# Designing an antibody Fv against a CRS1/YhbY domain protein

The target is a CRS1/YhbY domain protein from Candidatus Kinetoplastibacterium: MYNTKNTETKNQKHNKLKITSHKLKPIVTISYKGFTLPVHKEIDVALKAHELIKIKINKKEKIEREEIINKICNDLNCTLIKSIGRIIVIYRENIE

The starting Fv, with its heavy chain (HC) and light chain (LC) each numbered sequentially: VH: QVQLQQSGAELVRPGTSVKISCKASGYLLLDLNIGWVKQRPGHGLEWIGDIFTFIGKTNYNEKFKGKATLTADTSSSTAYMQLSSLTSEDSAVYFCATNANGGMYWGQGTTLTVSS VL: DIQMTQSSSSFSVSLGDRTTITCKASEDISYFLAWFQQKPGNAPRLLISGKSNLQTGVPSRFSGSGSGKDYTLSITSLQTEDVATYYCQQRYRNSKTFGGGTKLEIK

Modelled complex:
């Protein structure tokens, strides 16, 4: 459950997510095969276990990476925290 | 639950611009990806684009690049779609939508009429 | 760009019967297919995502299947509230193309 208190609390949480993301190592790598059903399940499990995860996307073309990012975030209902090169950080709060 | 409230109907002249709003409540806008859909009578549904509000990243259907501009104002919990250089083909109902809590939530729609 | 074809624009079905609505993509979209229901005057309602994942609050009489380019939405034990237009949508490319819609009527 996301806390909707005041703006200060919201900003503090979101800044913490940005800072924590710098320390993460990728725990899911998306191969040239793309965002397959097994990868979808792997990311879902990782989000349930860790809430904030880093993913490496091994696609050469920027447009292909952007399409994968969109699929991940919309299919798994997660927030895109950071996107640099082949690396993204995504967040999904566990609500049960 | 997430609720999306859109701005009211618009009647505008060709060549002008309009900005349709989509206010989120029950959830923080920063945690939402807001998409936009166009529906003309008898023409079905068209996906316009979406915005990942946390980092401000937009994705557009190529057909709507240059026509639509998506923004978000997190302080007012409101996403916006601006439509420019309006023609009669832009007359439609426009919906905002988002995925949250295992479901999909929609605004009520905004009717835009572009009349000469 | 990916074209989504719903070959039937409308058809009539009896209450309590089973019906299927088909959707064909112009290229392989893997499992990135969604189904929407829309009644006049309302926003669309997402029924199924990922070709077969039933959304929260959608009756179990709705199901989805398919692969590659060919997908179906099944409705068993048809109810009066199922009268609507049904759209498929590909979510494989960022264009997220919808099909033209299939209007379901009850005899």
């Amino acid at each position: 459950m996301y806390n909707t208190k005041n703006t200060e609390t919201k900003n503090q949480k979101h800044n913490k997510l940005k800072i924590t993301s710098h320390k993460l190592k990728p725990i899911v790598t998306i191969s040239y095969k793309g965002f397959t059903l097994p990868v979808h399940k792997e990311i879902d499990v990782a989000l349930k276990a860790h809430e904030l995860i880093k993913i490496k996307i091994n696609k050469k073309e920027k447009i292909e990476r952007e399409e994968i990012i969109n699929k991940i975030c919309n299919d798994l209902n997660c927030t895109l925290i950071k996107s640099i090169g082949r690396i993204i950080v995504i967040y999904r709060e566990n609500i049960e | 639950q997430v609720q999306l409230q859109q701005s009211g109907a618009e009647l505008v002249r060709p060549g002008t611009s309009v900005k349709i709003s989509c206010k989120a409540s029950g959830y923080l806008l920063l945690d939402l990806n807001i998409g936009w859909v166009k529906q003309r009578p008898g023409h079905g549904l068209e996906w316009i684009g979406d915005i990942f509000t946390f980092i401000g990243k937009t994705n557009y259907n190529e057909k709507f690049k240059g026509k639509a501009t998506l923004t978000a104002d997190t302080s007012s919990s409101t996403a916006y779609m601006q439509l420019s250089s309006l023609t009669s083909e832009d007359s439609a109902v426009y919906f905002c939508a988002t995925n949250a809590n295992g479901g999909m939530y929609w605004g009520q729609g905004t009717t835009l009429t572009v009349s000469s | 760009d990916i074209q989504m074809t719903q070959s039937s624009s409308s058809f009539s079905v009896s209450l309590g019967d089973r019906t299927t609505i088909t959707c064909k993509a112009s290229e392989d979209i893997s499992y990135f297919l969604a189904w929407f229901q829309q009644k006049p005057g309302n926003a669309p309602r997402l029924l199924i995502s990922g070709k077969s994942n039933l959304q929260t609050g959608v009756p179990s009489r709705f199901s989805g299947s398919g692969s590659g380019k060919d997908y179906t939405l099944s409705i068993t034990s048809l109810q009066t509230e199922d009268v609507a237009t049904y759209y498929c949508q590909q979510r494989y490319r960022n264009s997220k193309t919808f099909g033209g819609g299939t209007k379901l009527e009850i005899k």

All structures and binding outcomes here are predicted from computer models of the complex, not measured.

## Around target Asn77 and Lys71

HC Asn99, in CDR-H3, rests against target Asn77. Is HC Asn99Tyr predicted to sacrifice binding strength relative to the parent sequence, the best design so far?

Yes, predicted strength drops. The tyrosine only grazes target Asn74 and Asn77, the binder shifts, and HC Asp31 and LC Tyr31 lose their hydrogen bonds. The ring is probably too bulky here.

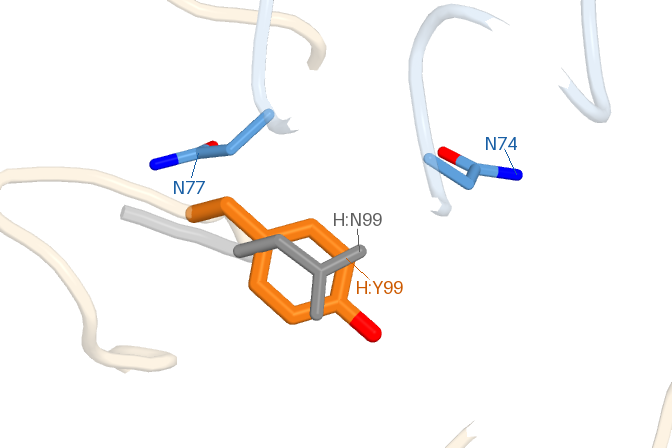
HC Asn99Tyr near target Asn74 and Asn77, with the old side chain gray, the new one orange and target residues blue. Here and below, any dashes link polar atoms that lie close in one sampled model; the discussion ignores those that don't recur across predictions.

LC Tyr92, in CDR-L3, hydrogen-bonds through its backbone to target Lys71. Should LC Tyr92Arg go into an affinity-maturation round?

No; it is predicted to undermine binding severely. The arginine puts a positive charge beside target Lys71, and LC Tyr31 loses its backbone-directed hydrogen bonds. Repulsion is a likely contributor.

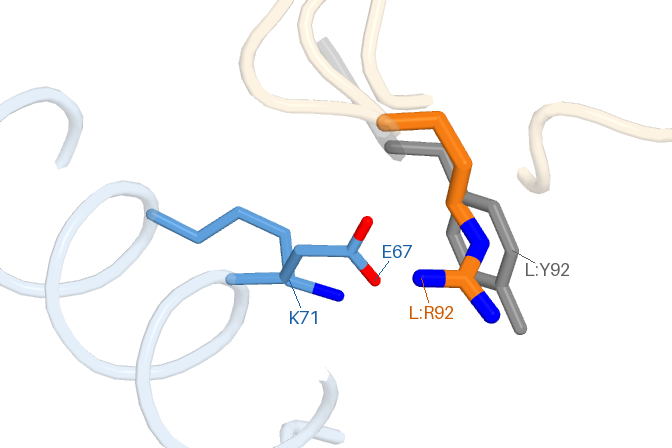
LC Tyr92Arg with target Glu67 and Lys71.

## The patch around target Leu80

HC Leu30, in CDR-H1, has no stable contact, while HC Phe52, in CDR-H2, lies against target Cys73 and Leu80. Were the binder to carry HC Leu30Glu + Phe52Tyr, how would it fare?

It is predicted to fare far worse than the parent sequence. The glutamate skims target Thr79, and the tyrosine keeps the packing while adding a hydrogen bond to target Asn70. Yet the binder moves, and HC Lys57 loses its salt bridge to target Glu66. Neither replacement can be blamed individually.

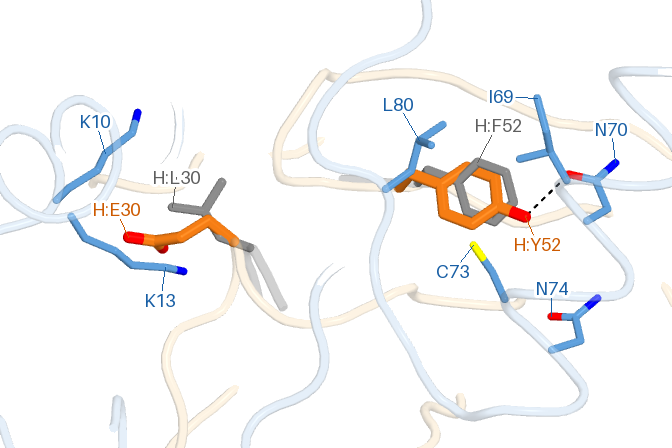
HC Leu30Glu + Phe52Tyr among target residues including Asn70, Cys73 and Leu80.

HC Ile55, in CDR-H2, sits on target Leu80, a strand residue. Would HC Ile55Val hurt how this binder sticks?

Yes, it is predicted to hurt. Valine touches target Leu80 and Ile81, but the binder shifts and LC Tyr31 loses its hold on target Thr36 and His40. The shorter side chain may pull the Fv out of position.

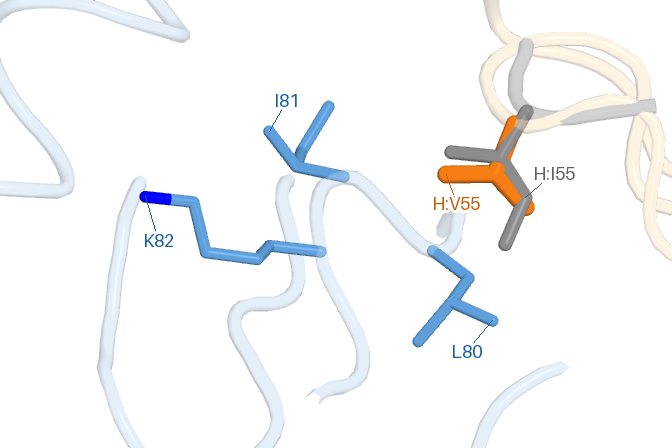
HC Ile55Val beside target Leu80, Ile81 and Lys82.

The parent sequence still has HC Ile55 on target Leu80. Up, down or flat: predicted binding after HC Ile55Leu?

Up, and this mutant becomes the parent sequence. Leucine keeps target Leu80 and reaches Glu66 and Ile69 on the target helix, while HC Asn33 gains a hydrogen bond to target Asn74. Branching farther from the backbone than isoleucine or valine, it probably spans strand and helix better.

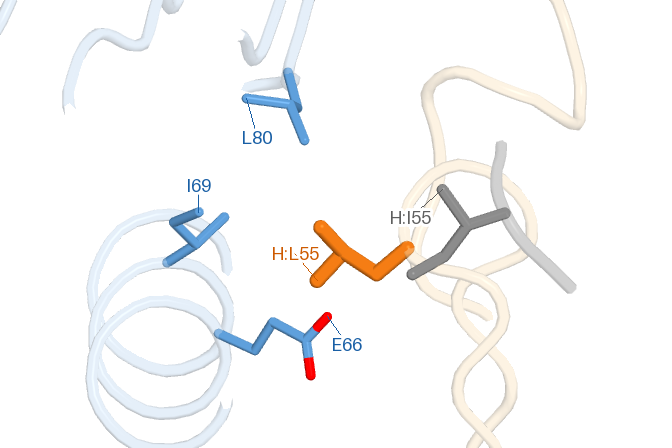
HC Ile55Leu with target Glu66, Ile69 and Leu80, the old binder overlaid on the new pose.

HC Phe54, in CDR-H2, covers the target strand from Leu80 to Ser83. HC Gly102, in CDR-H3, hydrogen-bonds through its backbone to target Asn77. Does HC Phe54Arg + Gly102Asp sacrifice predicted binding strength?

Yes, predicted strength falls. The arginine leaves the strand for target His14, the aspartate finds no lasting partner, and the binder shifts. New contacts appear, including a salt bridge from LC Arg93 to target Glu67, but apparently cannot make up for the lost ones. The two replacements' effects cannot be separated.

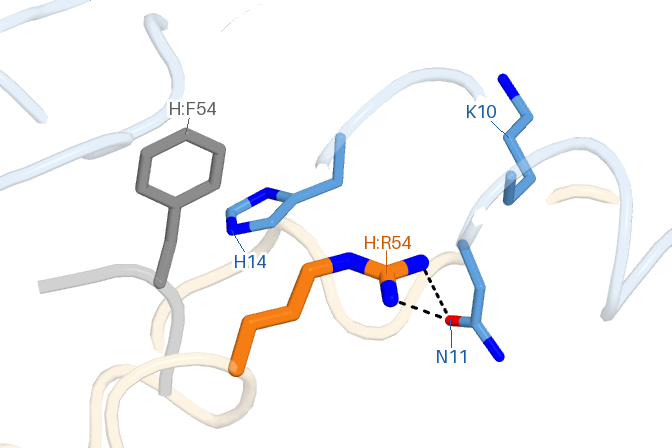
HC Phe54Arg near target Lys10, Asn11 and His14, the old binder overlaid on the new pose.

## The CDR1 loops and their neighbors

LC Tyr31, in CDR-L1, hydrogen-bonds to the backbone of target Phe35 and Thr36 and packs against target Thr36, Leu37 and His40. LC Tyr92 has its backbone bond to target Lys71. Should LC Tyr31Val + Tyr92Met go forward for maturation?

No; the pair is expected to weaken binding greatly. Valine retains only target Leu37, and methionine hardly meets target Lys71. Both positions lose their hydrogen bonds, so this mutant alone cannot say which matters more.

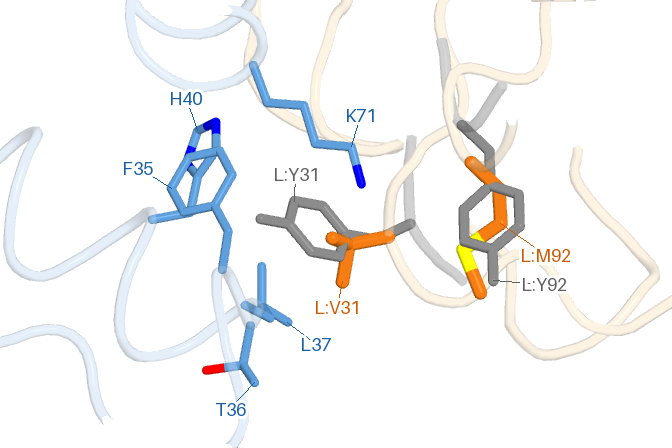
LC Tyr31Val + Tyr92Met with target Phe35, Thr36, Leu37, His40 and Lys71.

HC Leu32, in CDR-H1, just brushes target Thr79. How would a binder carrying HC Leu32Tyr compare with the parent sequence?

It is predicted to be far worse. The tyrosine does pack against target Thr79, but HC Tyr27 loses that same residue, and HC Leu28 loses target Lys10 and His14. The replacement seems to disturb its own loop.

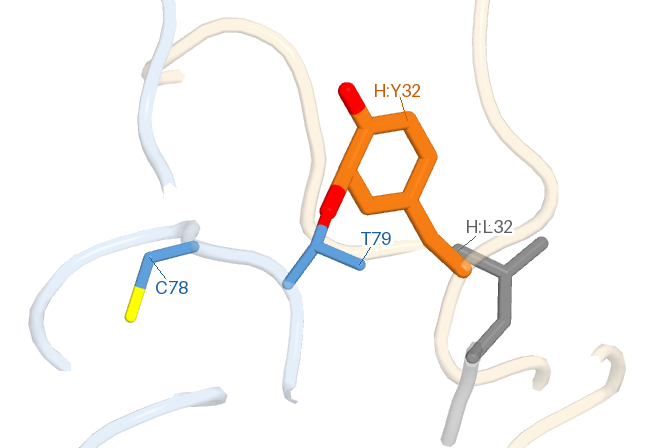
HC Leu32Tyr beside target Cys78 and Thr79.

LC Tyr31 still engages target Phe35, Thr36, Leu37 and His40. Would LC Tyr31Val alone hurt binding?

Yes, it is predicted to hurt badly. Again only the contact with target Leu37 survives. Valine lacks tyrosine's reach and hydroxyl group, which probably explains the loss. This replacement is enough to account for the earlier pair's result, though that does not show LC Tyr92Met to be harmless.

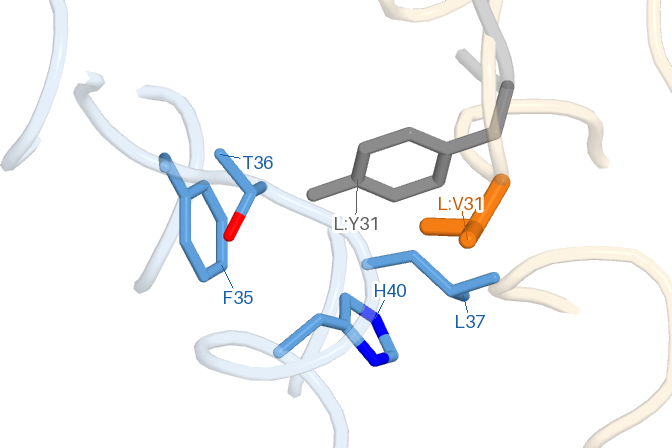
LC Tyr31Val facing target Phe35, Thr36, Leu37 and His40.

HC Tyr27, in CDR-H1, leans on target Thr79. Does modeled binding go up, down or stay flat after HC Tyr27Asn?

Down. Asparagine makes no persistent contact, and HC Leu28 and Asp31 both let go of target His14, although HC Leu30 picks up target Leu17 and Tyr91. The ring may help position the whole loop.

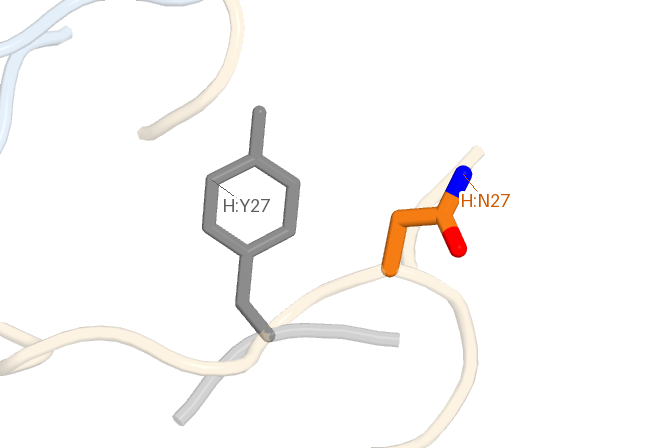
HC Tyr27Asn, the old binder overlaid on the new pose, with no target residue near enough to draw.

LC Phe32, in CDR-L1, packs against target Phe35 and Lys71. Does LC Phe32His cost predicted binding strength?

Yes, the modeled binding weakens. Histidine keeps target Phe35 but loses Lys71. A smaller, more polar ring is probably a poorer partner for the lysine's hydrocarbon stem.

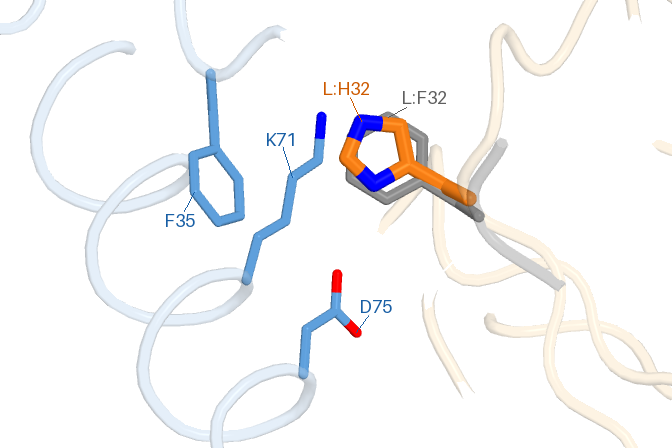
LC Phe32His with target Phe35, Lys71 and Asp75.

## Near target Asn77 and Glu66

HC Gly103, in CDR-H3, lies at the fringe of target Asn77. Does HC Gly103Arg belong in a maturation round?

Yes; it is predicted to boost binding, and the mutant becomes the parent sequence. Arginine only brushes target Asn77 and Glu96, so the contacts do not explain the gain. Attraction to the glutamate is possible, but no salt bridge appears.

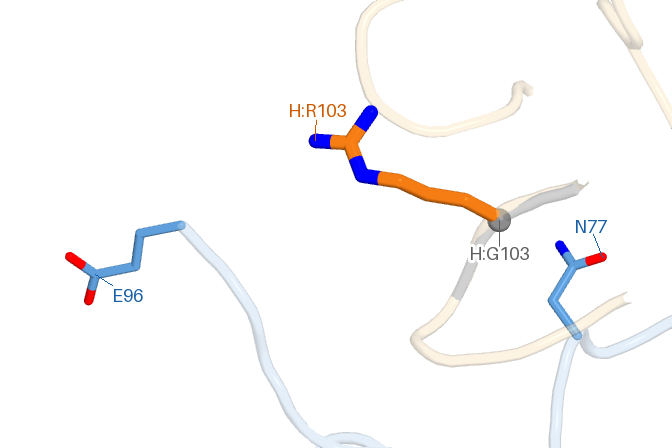
HC Gly103Arg near target Asn77 and Glu96.

HC Lys57, in CDR-H2, packs against target Glu66 and forms a salt bridge with it. Were the binder to carry HC Lys57Leu, how would it fare?

It is expected to fare far worse than the parent sequence. No reliable binding arrangement emerges, so new contacts cannot be described. Leucine cannot pair with a carboxylate, which suggests that the charge matters.

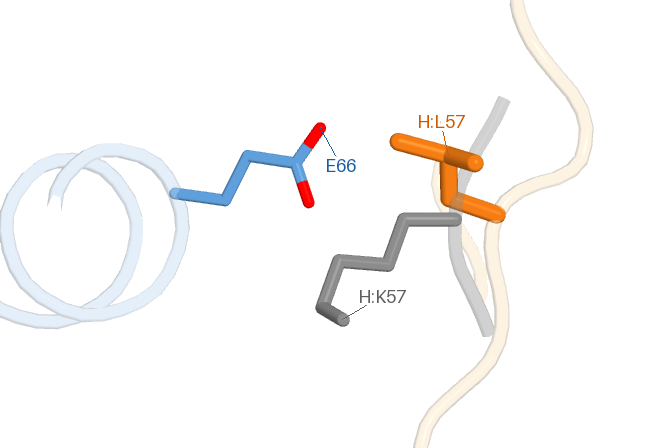
HC Lys57Leu near target Glu66, the mutant overlaid on the parent's pose.

With HC Lys57 still paired to target Glu66, would HC Lys57Arg hurt binding?

No, little effect is predicted, and lysine stays. Arginine preserves both the packing and the salt bridge, though HC Phe52 loses target Ile69. Taken with the leucine mutant, this points to a need for a long, positive side chain.

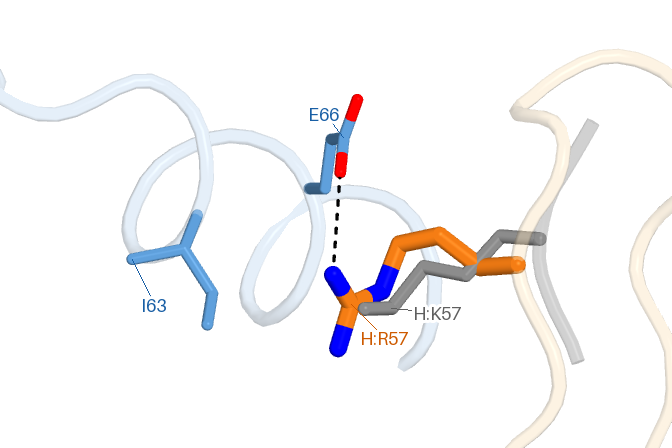
HC Lys57Arg with target Ile63 and Glu66.

## Heavy-chain loops at target His14, Asn77 and the strand

HC Leu32 remains in only glancing contact with target Thr79. Up, down or flat: predicted binding after HC Leu32Lys?

Down. Lysine engages target Thr79 no better, HC Tyr27 loses its hydrogen bond and packing there, and HC Leu28 loses target His14. Since tyrosine causes similar losses, the leucine probably supports the loop's shape.

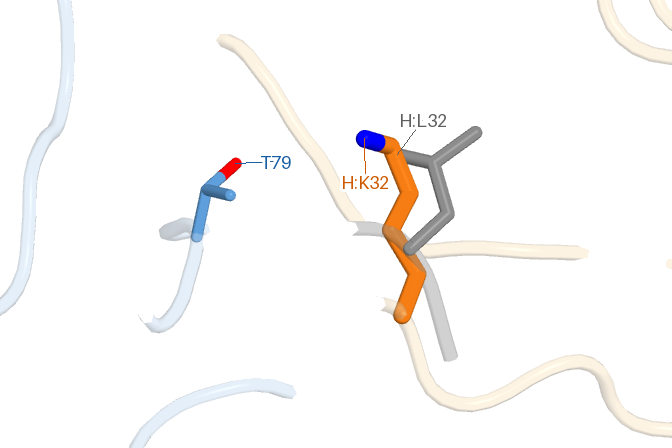
HC Leu32Lys beside target Thr79.

HC Asp31, in CDR-H1, hydrogen-bonds to target His14. Is HC Asp31Pro expected to sacrifice binding strength?

No, predicted strength is roughly preserved, and the parent sequence is kept. Proline merely grazes target His14 and Leu80, while HC Tyr27 loses target Thr79 and HC Leu28 loses target Lys10. The contacts do not explain this tolerance, and they caution against treating any one CDR-H1 contact as essential.

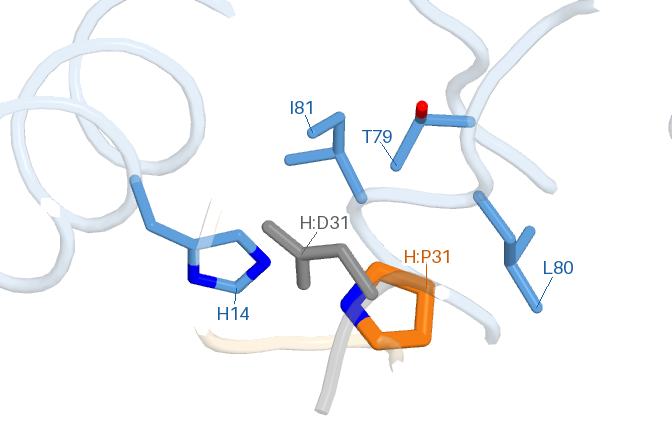
HC Asp31Pro with target His14, Thr79, Leu80 and Ile81.

HC Leu28 rests on target Lys10 and His14, and HC Phe54 covers target Leu80 through Ser83. Should HC Leu28Pro + Phe54Ile go into a maturation round?

Yes; the pair is predicted to strengthen binding and becomes the parent sequence. Proline keeps both contacts, isoleucine holds just target Leu80 and Ile81, and HC Leu30 now meets target His14. Proline may stiffen CDR-H1, and isoleucine may suit the hydrophobic part of the strand, but neither can be credited alone.

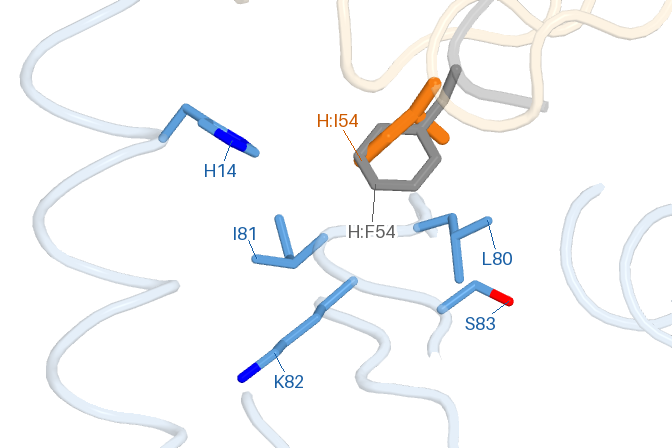
HC Phe54Ile with target His14 and the strand from Leu80 to Ser83.

HC Pro28 lies against target Lys10 and His14. HC Asn99 packs against target Asn74 and Asn77, hydrogen-bonding to the latter. How would a binder carrying HC Pro28Lys + Asn99Met fare?

The prediction is far worse than the parent sequence, with no dependable model of the complex. The lysine might repel target Lys10, and methionine cannot reproduce asparagine's hydrogen bonding. Either or both could be responsible.

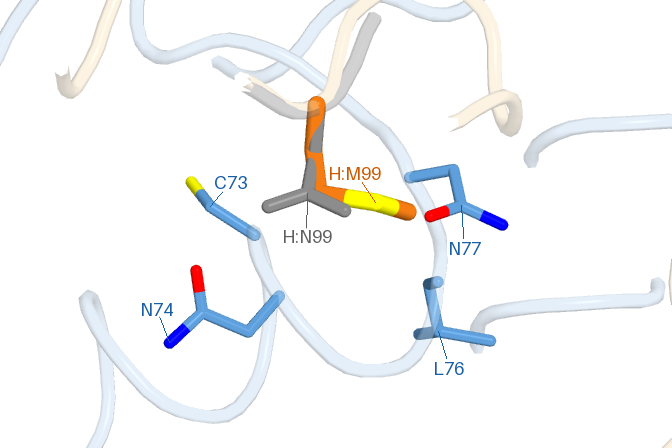
HC Asn99Met near target Cys73, Asn74, Leu76 and Asn77, the mutant overlaid on the parent's pose.

## What this target wants

The best design carries HC Leu28Pro + Phe54Ile + Ile55Leu + Gly103Arg. It is predicted to bind far better than the starting Fv, and its interface is modeled with confidence.

Its sequence is: VH: QVQLQQSGAELVRPGTSVKISCKASGYPLLDLNIGWVKQRPGHGLEWIGDIFTILGKTNYNEKFKGKATLTADTSSSTAYMQLSSLTSEDSAVYFCATNANGRMYWGQGTTLTVSS VL: DIQMTQSSSSFSVSLGDRTTITCKASEDISYFLAWFQQKPGNAPRLLISGKSNLQTGVPSRFSGSGSGKDYTLSITSLQTEDVATYYCQQRYRNSKTFGGGTKLEIK

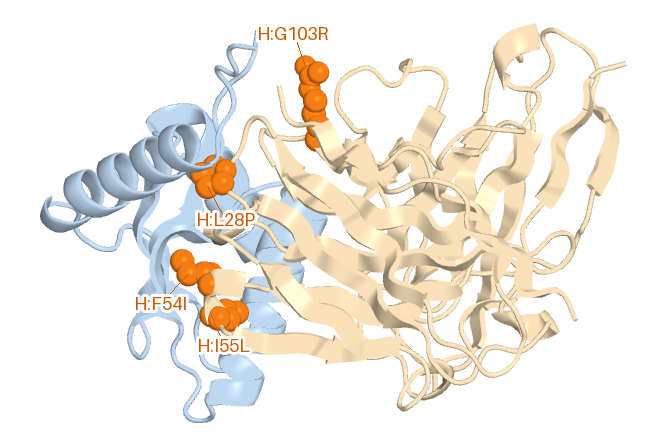
The whole final complex, with the target pale blue, the binder pale orange and side chains that differ from the start as orange spheres.

Around target Leu80 and Ile81, the predictions favor hydrophobic side chains: HC Phe52, Ile54 and Leu55. Leucine is the best residue tried at HC 55, although in the final model it keeps only target Leu80.

Along the target helix they favor polar partners. Target Glu66 wants lysine or arginine at HC 57. In the final model, HC Asp50 and LC Lys96 hydrogen-bond to target Asn70, and LC Arg91 pairs with target Asp75, though these three binder residues are untested. Target Asn77 is held by HC Asn99 and the backbone of HC Asn101 and Gly102, with arginine preferred over glycine at HC 103.

The light chain does best with its aromatics intact: LC Tyr31 on target Phe35 through Leu37 and His40, LC Phe32 on target Phe35 and Lys71, and LC Tyr92 beside target Lys71. In CDR-H1, the predictions favor HC Tyr27 at target Thr79, HC Pro28 (tested only alongside Ile54) at target Lys10 and His14, and HC Leu32 in support.

They argue against a positive charge at LC 92, a bulky ring at HC 99, losing the charge at HC 57, and shrinking LC Tyr31 or HC Tyr27. They also warn against trusting a new contact by itself, since several mutants gain one and still lose predicted affinity.